# Mutating a nanobody against a bacterial RidA family protein

The target is a bacterial RidA family protein: MSRDIILPDSSRGAYDAFHFAPGVRVGDLVVLSGQIGTTASGQIPKDAAEEFRNAWNAVGAVLNAAGLNFDAIVEYTTFHVGLREHLATFMKVRDEFIQEPWPAWTAIGVSELAVPGARVEIRVMAKRGASLRGDT

The starting nanobody, numbered sequentially along its chain: QVQLVESGGGLVRPGGSLRLSCAASGSIGRLQVMGWYRQAPGKQRELVARISDKGSTNYADSVKGRFTISRDNAKNAVYLQMNSLKPEDTAVYYCNAFFNIRSWIDYWGQGTQVTVSS

Folding the sequences together gives this model.
Amino acid sequence: MSRDIILPDSSRGAYDAFHFAPGVRVGDLVVLSGQIGTTASGQIPKDAAEEFRNAWNAVGAVLNAAGLNFDAIVEYTTFHVGLREHLATFMKVRDEFIQEPWPAWTAIGVSELAVPGARVEIRVMAKRGASLRGDT
Amino acid sequence: QVQLVESGGGLVRPGGSLRLSCAASGSIGRLQVMGWYRQAPGKQRELVARISDKGSTNYADSVKGRFTISRDNAKNAVYLQMNSLKPEDTAVYYCNAFFNIRSWIDYWGQGTQVTVSS
Repeated sequence: MSRDIILPDSSRGAYDAFHFAPGVRVGDLVVLSGQIGTTASGQIPKDAAEEFRNAWNAVGAVLNAAGLNFDAIVEYTTFHVGLREHLATFMKVRDEFIQEPWPAWTAIGVSELAVPGARVEIRVMAKRGASLRGDT
Repeated sequence: QVQLVESGGGLVRPGGSLRLSCAASGSIGRLQVMGWYRQAPGKQRELVARISDKGSTNYADSVKGRFTISRDNAKNAVYLQMNSLKPEDTAVYYCNAFFNIRSWIDYWGQGTQVTVSS
């Protein structure tokens, strides 16, 4: 089964420069690169909830480019700077995007992320047709 | 929010030189990578050169030794000095930039025509 990349034309420069794709599709499976919560001006918000919401919106953008939405998520892993401090806020924001049936989740604290000031990076695995019969 | 404005294109004879400029507008953070792509009629858009905010450069083989990319971090501006121009360099040149390794939204200028004609 061949691999397809999820790469809008507007993302060609970053793809060429850093040698990885926003997402990769193999059959029904879509694997996303980690997403962070920068603003439209390229900065990390001071408010953690705003950052977390931006990160989920970035996940949504890649899913939509693959023809999917949040209900296709089967697993996600989150990498946090200051995990225990921000986890409650992260979970509250996450619930704006994730609905039952709940996907698998791993949350890990790390000392830093590649982008200075980032508090979270969200990595998603999704599947076309992941919903059970009678899904949303 | 980010707008890239190119200038410096034009008509030049083979062997001549041009300098392209591109500046980002708006109150924005530092653009980690800026660069130039080009597209000739009937061809796919190809990388010409890119430069990071730390000064690391990458050039297409077809322009290496003839073109020099540079940037001014304070102005969020990038420049392309094109020397020893050939008819094969005729294309629309596009400025490109993005904020960081995790930003998947590139910014593109409208393009500036470079024509090398004997």

Every structure and binding outcome here is a computed prediction, with no measurement behind it.

## 1. Asn96, Phe98 and Phe99

In the binder's CDR3 loop, Asn96 grazes target Gly13, Phe98 rests on target Gly13, Ala14, Ala17 and Phe18, and Phe99 lies against target Ser41 and Gly42. What comes of mutating asparagine 96 to glutamine, phenylalanine 98 to tryptophan and phenylalanine 99 to histidine?

Predicted binding is badly impaired, and no reliable pose emerges. Tryptophan may crowd the target's helix, but no single mutation can be blamed.

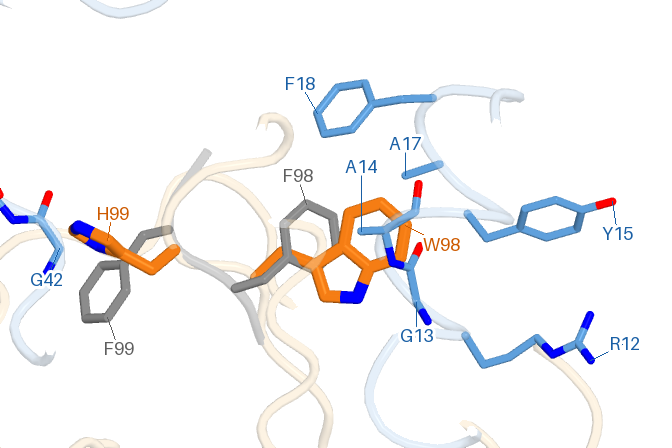
Phenylalanine 98 to tryptophan and phenylalanine 99 to histidine, overlaid on the parent's pose, with old side chains gray, new ones orange and target residues, including Phe18 and Gly42, blue. The close-ups each come from a single predicted structure, whose polar contacts are dashed; the text counts only contacts that most of the models share.

## 2. Gly29, Phe99 and Ile105

Binder Gly29, in CDR1, shares a backbone hydrogen bond with target Ser41, which Phe99 also touches, while Ile105 brushes target Ser10 and Ser11. Would glycine 29 to aspartate, phenylalanine 99 to tryptophan and isoleucine 105 to valine hurt binding?

Yes, they are predicted to hurt. The variant cannot be placed with confidence, so the cause stays unclear.

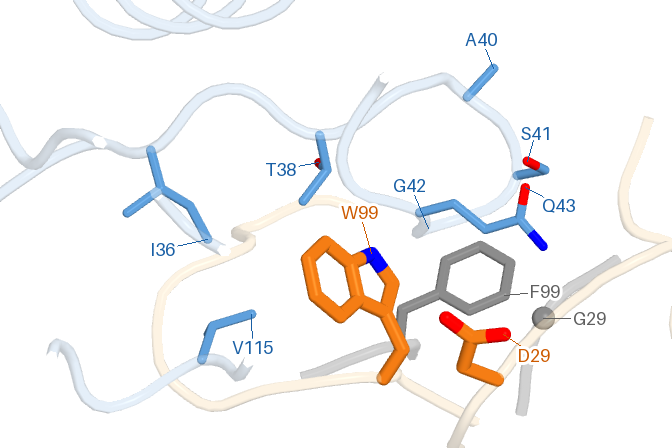
Phenylalanine 99 to tryptophan and glycine 29 to aspartate, with target Ser41 and Gly42.

## 3. Val33, Ile101 and Trp104

Binder Val33 skims target Phe18, and Ile101 leans on target Phe18 and Phe20. Binder Trp104 sits among target Ala14, Tyr15, Phe20, Ala21 and Pro22, its backbone hydrogen-bonded to Ser11. Would valine 33 to phenylalanine, isoleucine 101 to asparagine and tryptophan 104 to histidine be a step backward?

No, they are a large predicted step forward, and this becomes the parent sequence. Phe33 packs against target Phe18, while Asn101 makes only light contacts. His104 keeps tryptophan's neighbours and adds a hydrogen bond to the target's Phe20 backbone. Elsewhere, binder Gly29 and Arg50 lose hydrogen bonds. Aromatic packing and histidine's new bond may both help, though neither is isolated here.

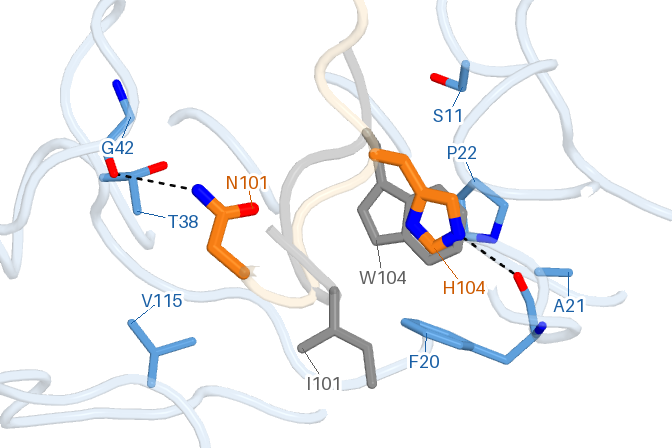
Tryptophan 104 to histidine and isoleucine 101 to asparagine, with target Ser11, Phe20 and Val115.

## 4. Arg50, Asn101 and Ser103

Binder Arg50 rests on target Ala17. Asn101 lightly touches target Ile36, Thr38, Gly42 and Val115, and Ser103 grazes target Ala14 and Thr38. Do arginine 50 to methionine, asparagine 101 to leucine and serine 103 to arginine undermine the parent sequence?

Yes, predicted binding falls sharply, leaving no trustworthy pose. Arginine might be too long for position 103, but the other mutations could equally be responsible.

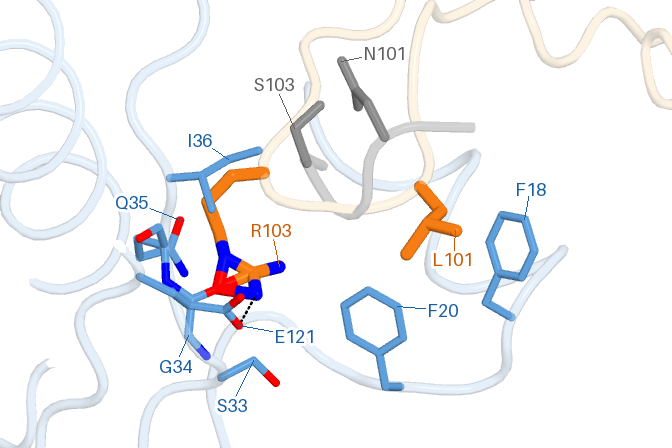
Serine 103 to arginine and asparagine 101 to leucine, with target Phe20, Ile36 and Glu121.

## 5. Tyr107

Binder Tyr107 hydrogen-bonds to the backbone of target Ala40. How does tyrosine 107 to arginine look for binding?

Very poor; modelled binding deteriorates steeply. Arginine keeps the bond, while binder Arg102 gains contact with target Ile36 and binder Asn100 loses target Phe18. These shifts hardly explain the drop, which may reflect the missing ring or the added charge.

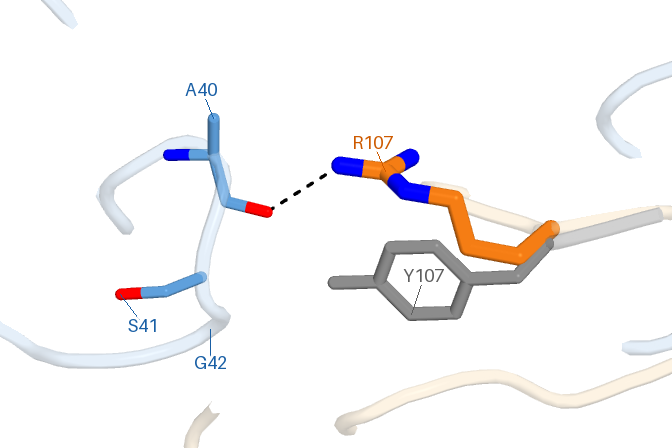
Tyrosine 107 to arginine, with target Ala40, Ser41 and Gly42.

## 6. Phe98, Phe99 and Asp106

Binder Phe98 covers the target helix, and Phe99 the target's Ser41 loop. Binder Asp106 nestles against target Ser10, Ser11 and Gly13, hydrogen-bonding to the backbone of Gly13 and Ala14. What follows from phenylalanine 98 to tyrosine, phenylalanine 99 to asparagine and aspartate 106 to serine?

Computed binding is greatly impaired, with no dependable pose. Aspartate suits the exposed backbone NH groups at a helix's start, so losing it may contribute.

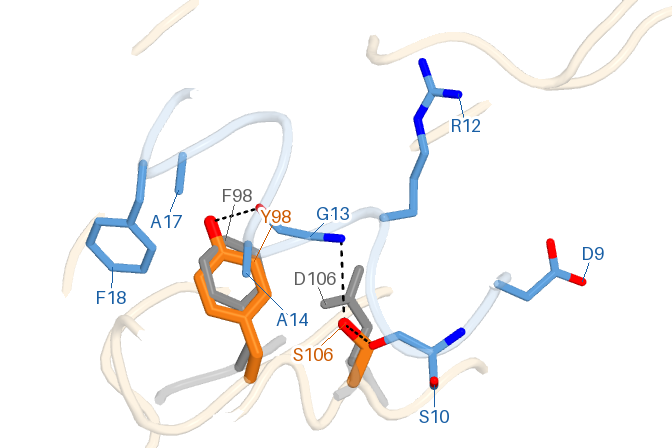
Aspartate 106 to serine and phenylalanine 98 to tyrosine, with target Ser10, Gly13 and Ala14.

## 7. Tyr107

The parent sequence still links Tyr107 to the target's Ala40 backbone. Would tyrosine 107 to leucine hurt how the binder sticks?

Yes, it is expected to hurt. Leucine's side chain cannot hydrogen-bond and only brushes Ala40. New contacts from binder Ser103 to target Thr38 and binder Trp108 to target Ser10 apparently fail to compensate.

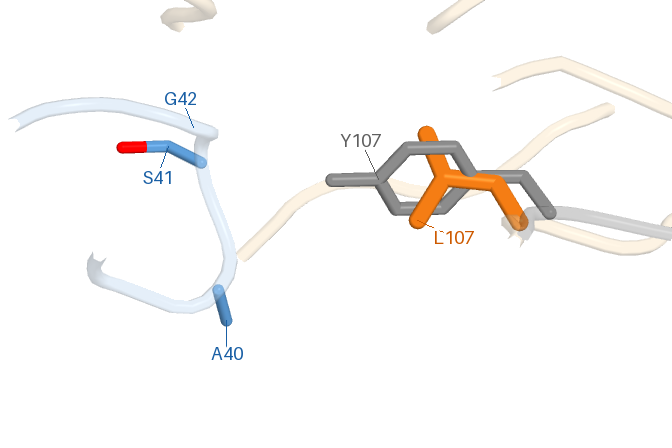
Tyrosine 107 to leucine, with target Ala40, Ser41 and Gly42.

## 8. Ser103

Binder Ser103 makes only glancing contact with target Ala14 and Thr38. Would serine 103 to asparagine set the binder back?

No, predicted binding improves, and the mutation joins the parent sequence. Asn103 settles against target Gln35 and Ile36 and hydrogen-bonds to the Ile36 backbone, while binder Arg102 also reaches Ile36. The longer amide probably spans a gap that serine cannot.

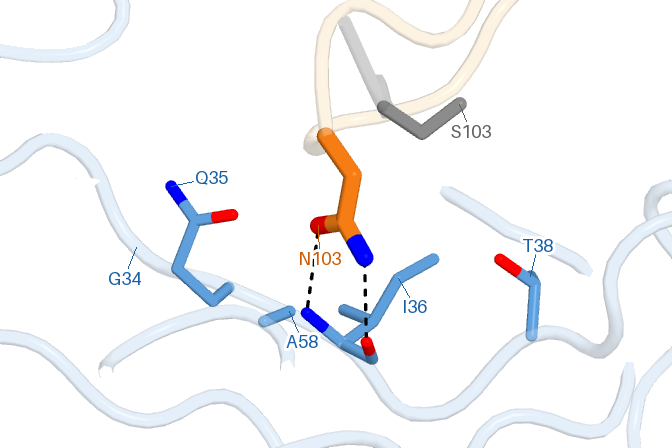
Serine 103 to asparagine, with target Gln35, Ile36 and Thr38.

## 9. Ile28

In the binder's CDR1, Ile28 just reaches target Ser41. Does isoleucine 28 to valine undermine what the parent sequence does well?

No, it keeps pace in the prediction, though it is not carried forward. Valine touches Ser41 just as lightly, suggesting that the extra methyl group matters little.

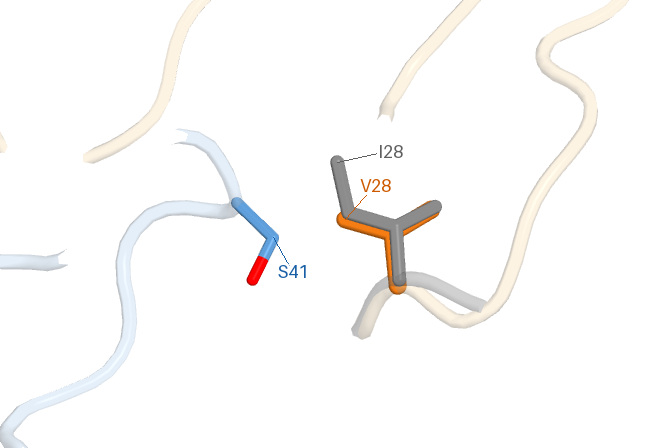
Isoleucine 28 to valine, with target Ser41.

## 10. His104

Binder His104 sits among target Ala14, Tyr15, Phe20, Ala21 and Pro22, hydrogen-bonding to Ser11 and the Phe20 backbone. How does histidine 104 to leucine look?

Poor; predicted binding weakens. Leucine keeps the backbone bond to target Ser11 and picks up Phe18, but loses Tyr15 and the Phe20 bond. Binder Trp108 also loses its bond to target Ser10. This site seems to reward a polar ring over greasy bulk alone.

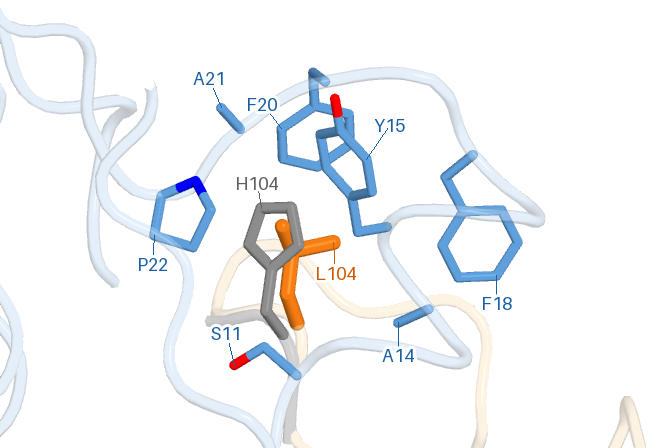
Histidine 104 to leucine, with target Tyr15, Phe18 and Phe20.

## 11. Phe99, Asp106 and Tyr107

Binder Phe99 and Tyr107 hold the target loop from Ala40 to Gly42, while Asp106 bonds to the start of the target helix. What is the effect of phenylalanine 99 to tyrosine, aspartate 106 to asparagine and tyrosine 107 to phenylalanine?

Predicted binding is severely impaired, and the pose is uncertain. These mutations look conservative, yet they remove a charge, add one hydroxyl and delete another, any of which could matter.

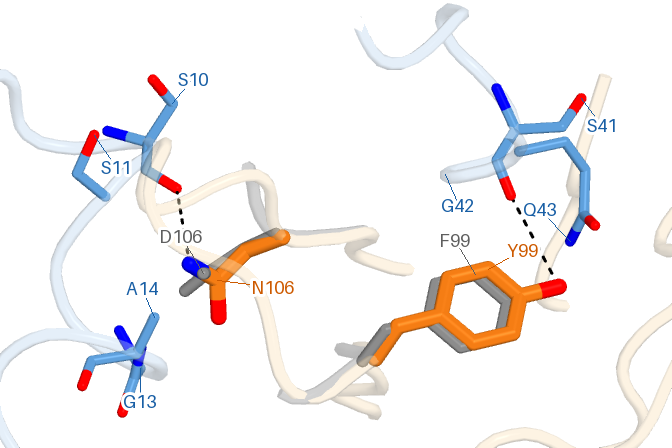
Aspartate 106 to asparagine and phenylalanine 99 to tyrosine, with target Gly13, Ala14 and Ser41.

## 12. Phe99, Arg102 and Asp106

Binder Arg102 lies against target Phe20 and Ile36 and forms a salt bridge with Glu121. Binder Phe99 and Asp106 still meet the target's Ser41 loop and helix, respectively. Would phenylalanine 99 to serine, arginine 102 to glycine and aspartate 106 to threonine hurt?

Yes, they are predicted to hurt badly, and no convincing complex forms. Stripping packing and charge from several sites at once probably costs too much.

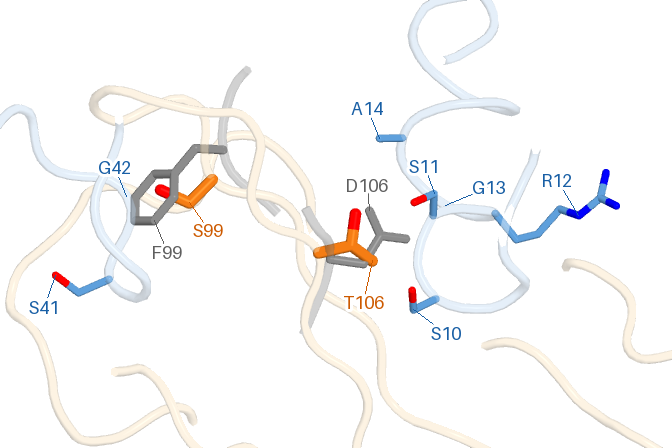
Aspartate 106 to threonine and phenylalanine 99 to serine, overlaid on the parent's pose, with target Gly13, Ala14 and Ser41.

## 13. Phe98

Binder Phe98 lies across target Gly13, Ala14, Ala17 and Phe18. Would phenylalanine 98 to tyrosine alone be a step backward?

Yes, modelled binding worsens greatly. Tyrosine keeps those neighbours and even adds a hydrogen bond to the Gly13 backbone, so the contacts do not explain the loss. Perhaps this snug, largely nonpolar patch accommodates a hydroxyl poorly.

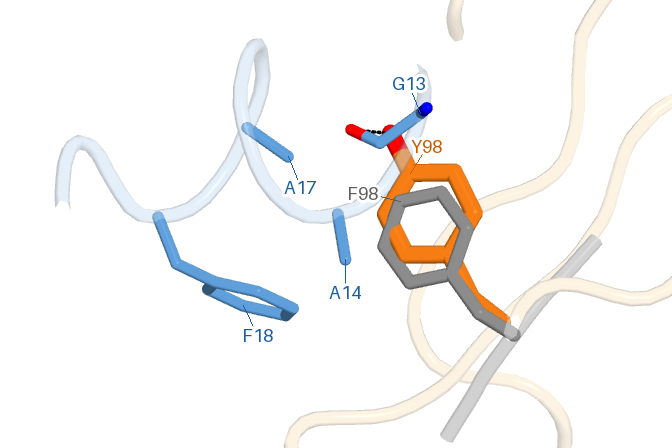
Phenylalanine 98 to tyrosine, with target Gly13, Ala14, Ala17 and Phe18.

## 14. Gln32, Arg102 and Ile105

Binder Gln32 has no lasting target contact, Arg102 meets target Phe20, Ile36 and Glu121, and Ile105 grazes target Thr38. Do glutamine 32 to aspartate, arginine 102 to tyrosine and isoleucine 105 to valine undermine the parent sequence?

No, they build on its predicted binding, and all are kept. Tyr102 gives up the salt bridge and packs against target Phe18 and Phe20, while Asp32 and Val105 make no steady contact. Binder Asn101 now bonds to the target's Gly42 backbone and rests on Val115, and binder Asn103 switches its hydrogen bond from target Ile36 to Thr38. Aromatic packing is a plausible reason, but the mutations are not tested separately.

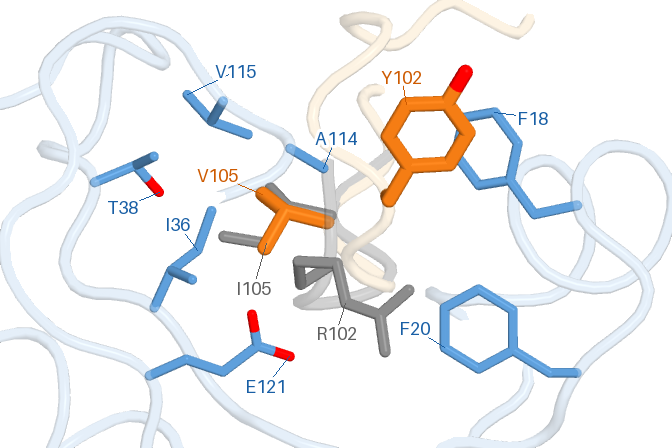
Arginine 102 to tyrosine and isoleucine 105 to valine, with target Phe18, Phe20 and Glu121.

## 15. Phe33, Phe99 and Tyr107

Binder Phe33 touches target Phe18, Phe99 covers target Ser41 and Gly42, and Tyr107 bonds to target Ala40. How do phenylalanine 33 to histidine, phenylalanine 99 to aspartate and tyrosine 107 to glutamate look?

Very poor; predicted binding drops steeply, without a credible pose. Replacing rings with acids beside the same target loop may sacrifice packing and introduce repulsion.

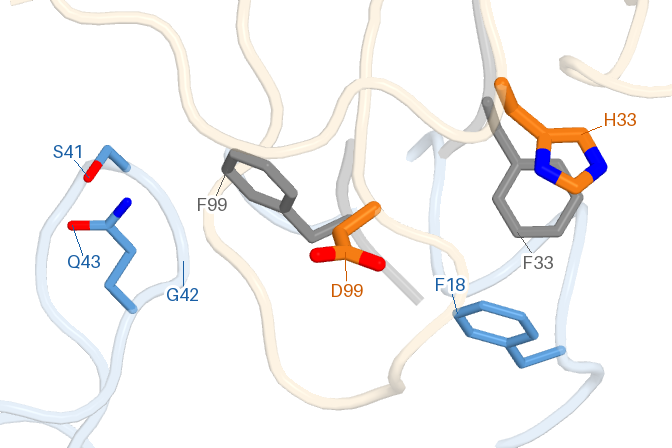
Phenylalanine 99 to aspartate and phenylalanine 33 to histidine, with target Phe18, Ser41 and Gly42.

## What this target wants

The best design carries the mutations from steps 3, 8 and 14, and is predicted to bind far better than the start, with a confidently modelled interface: QVQLVESGGGLVRPGGSLRLSCAASGSIGRLDFMGWYRQAPGKQRELVARISDKGSTNYADSVKGRFTISRDNAKNAVYLQMNSLKPEDTAVYYCNAFFNNYNHVDYWGQGTQVTVSS

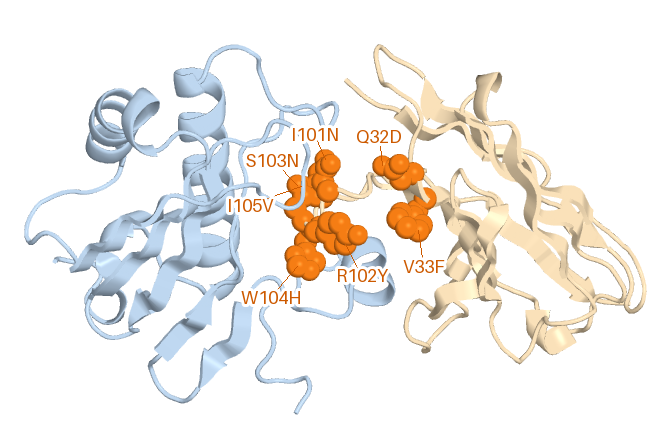
The final complex, with the target pale blue, the binder pale orange and side chains that differ from the start as orange spheres.

The predictions favor aromatic side chains around the target's helix and neighbouring Phe20. Binder Phe98 covers the helix's small residues, Phe33 meets target Phe18, and Tyr102 touches target Phe18 and Phe20. Only Phe98 is tested alone.

They also favor polar groups that reach the target's loops: histidine at binder position 104, asparagine at 103 and tyrosine at 107, each supported by single mutations. Binder Phe99 on the target's Ser41 loop and Asp106 at the helix's start look worth keeping too. Every variant replacing them fares worse, although always alongside other mutations.

The predictions argue against tyrosine at 98, leucine at 104, and arginine or leucine at 107. Contacts need judging in context: computed binding can fall despite a new hydrogen bond, and rise despite a lost salt bridge.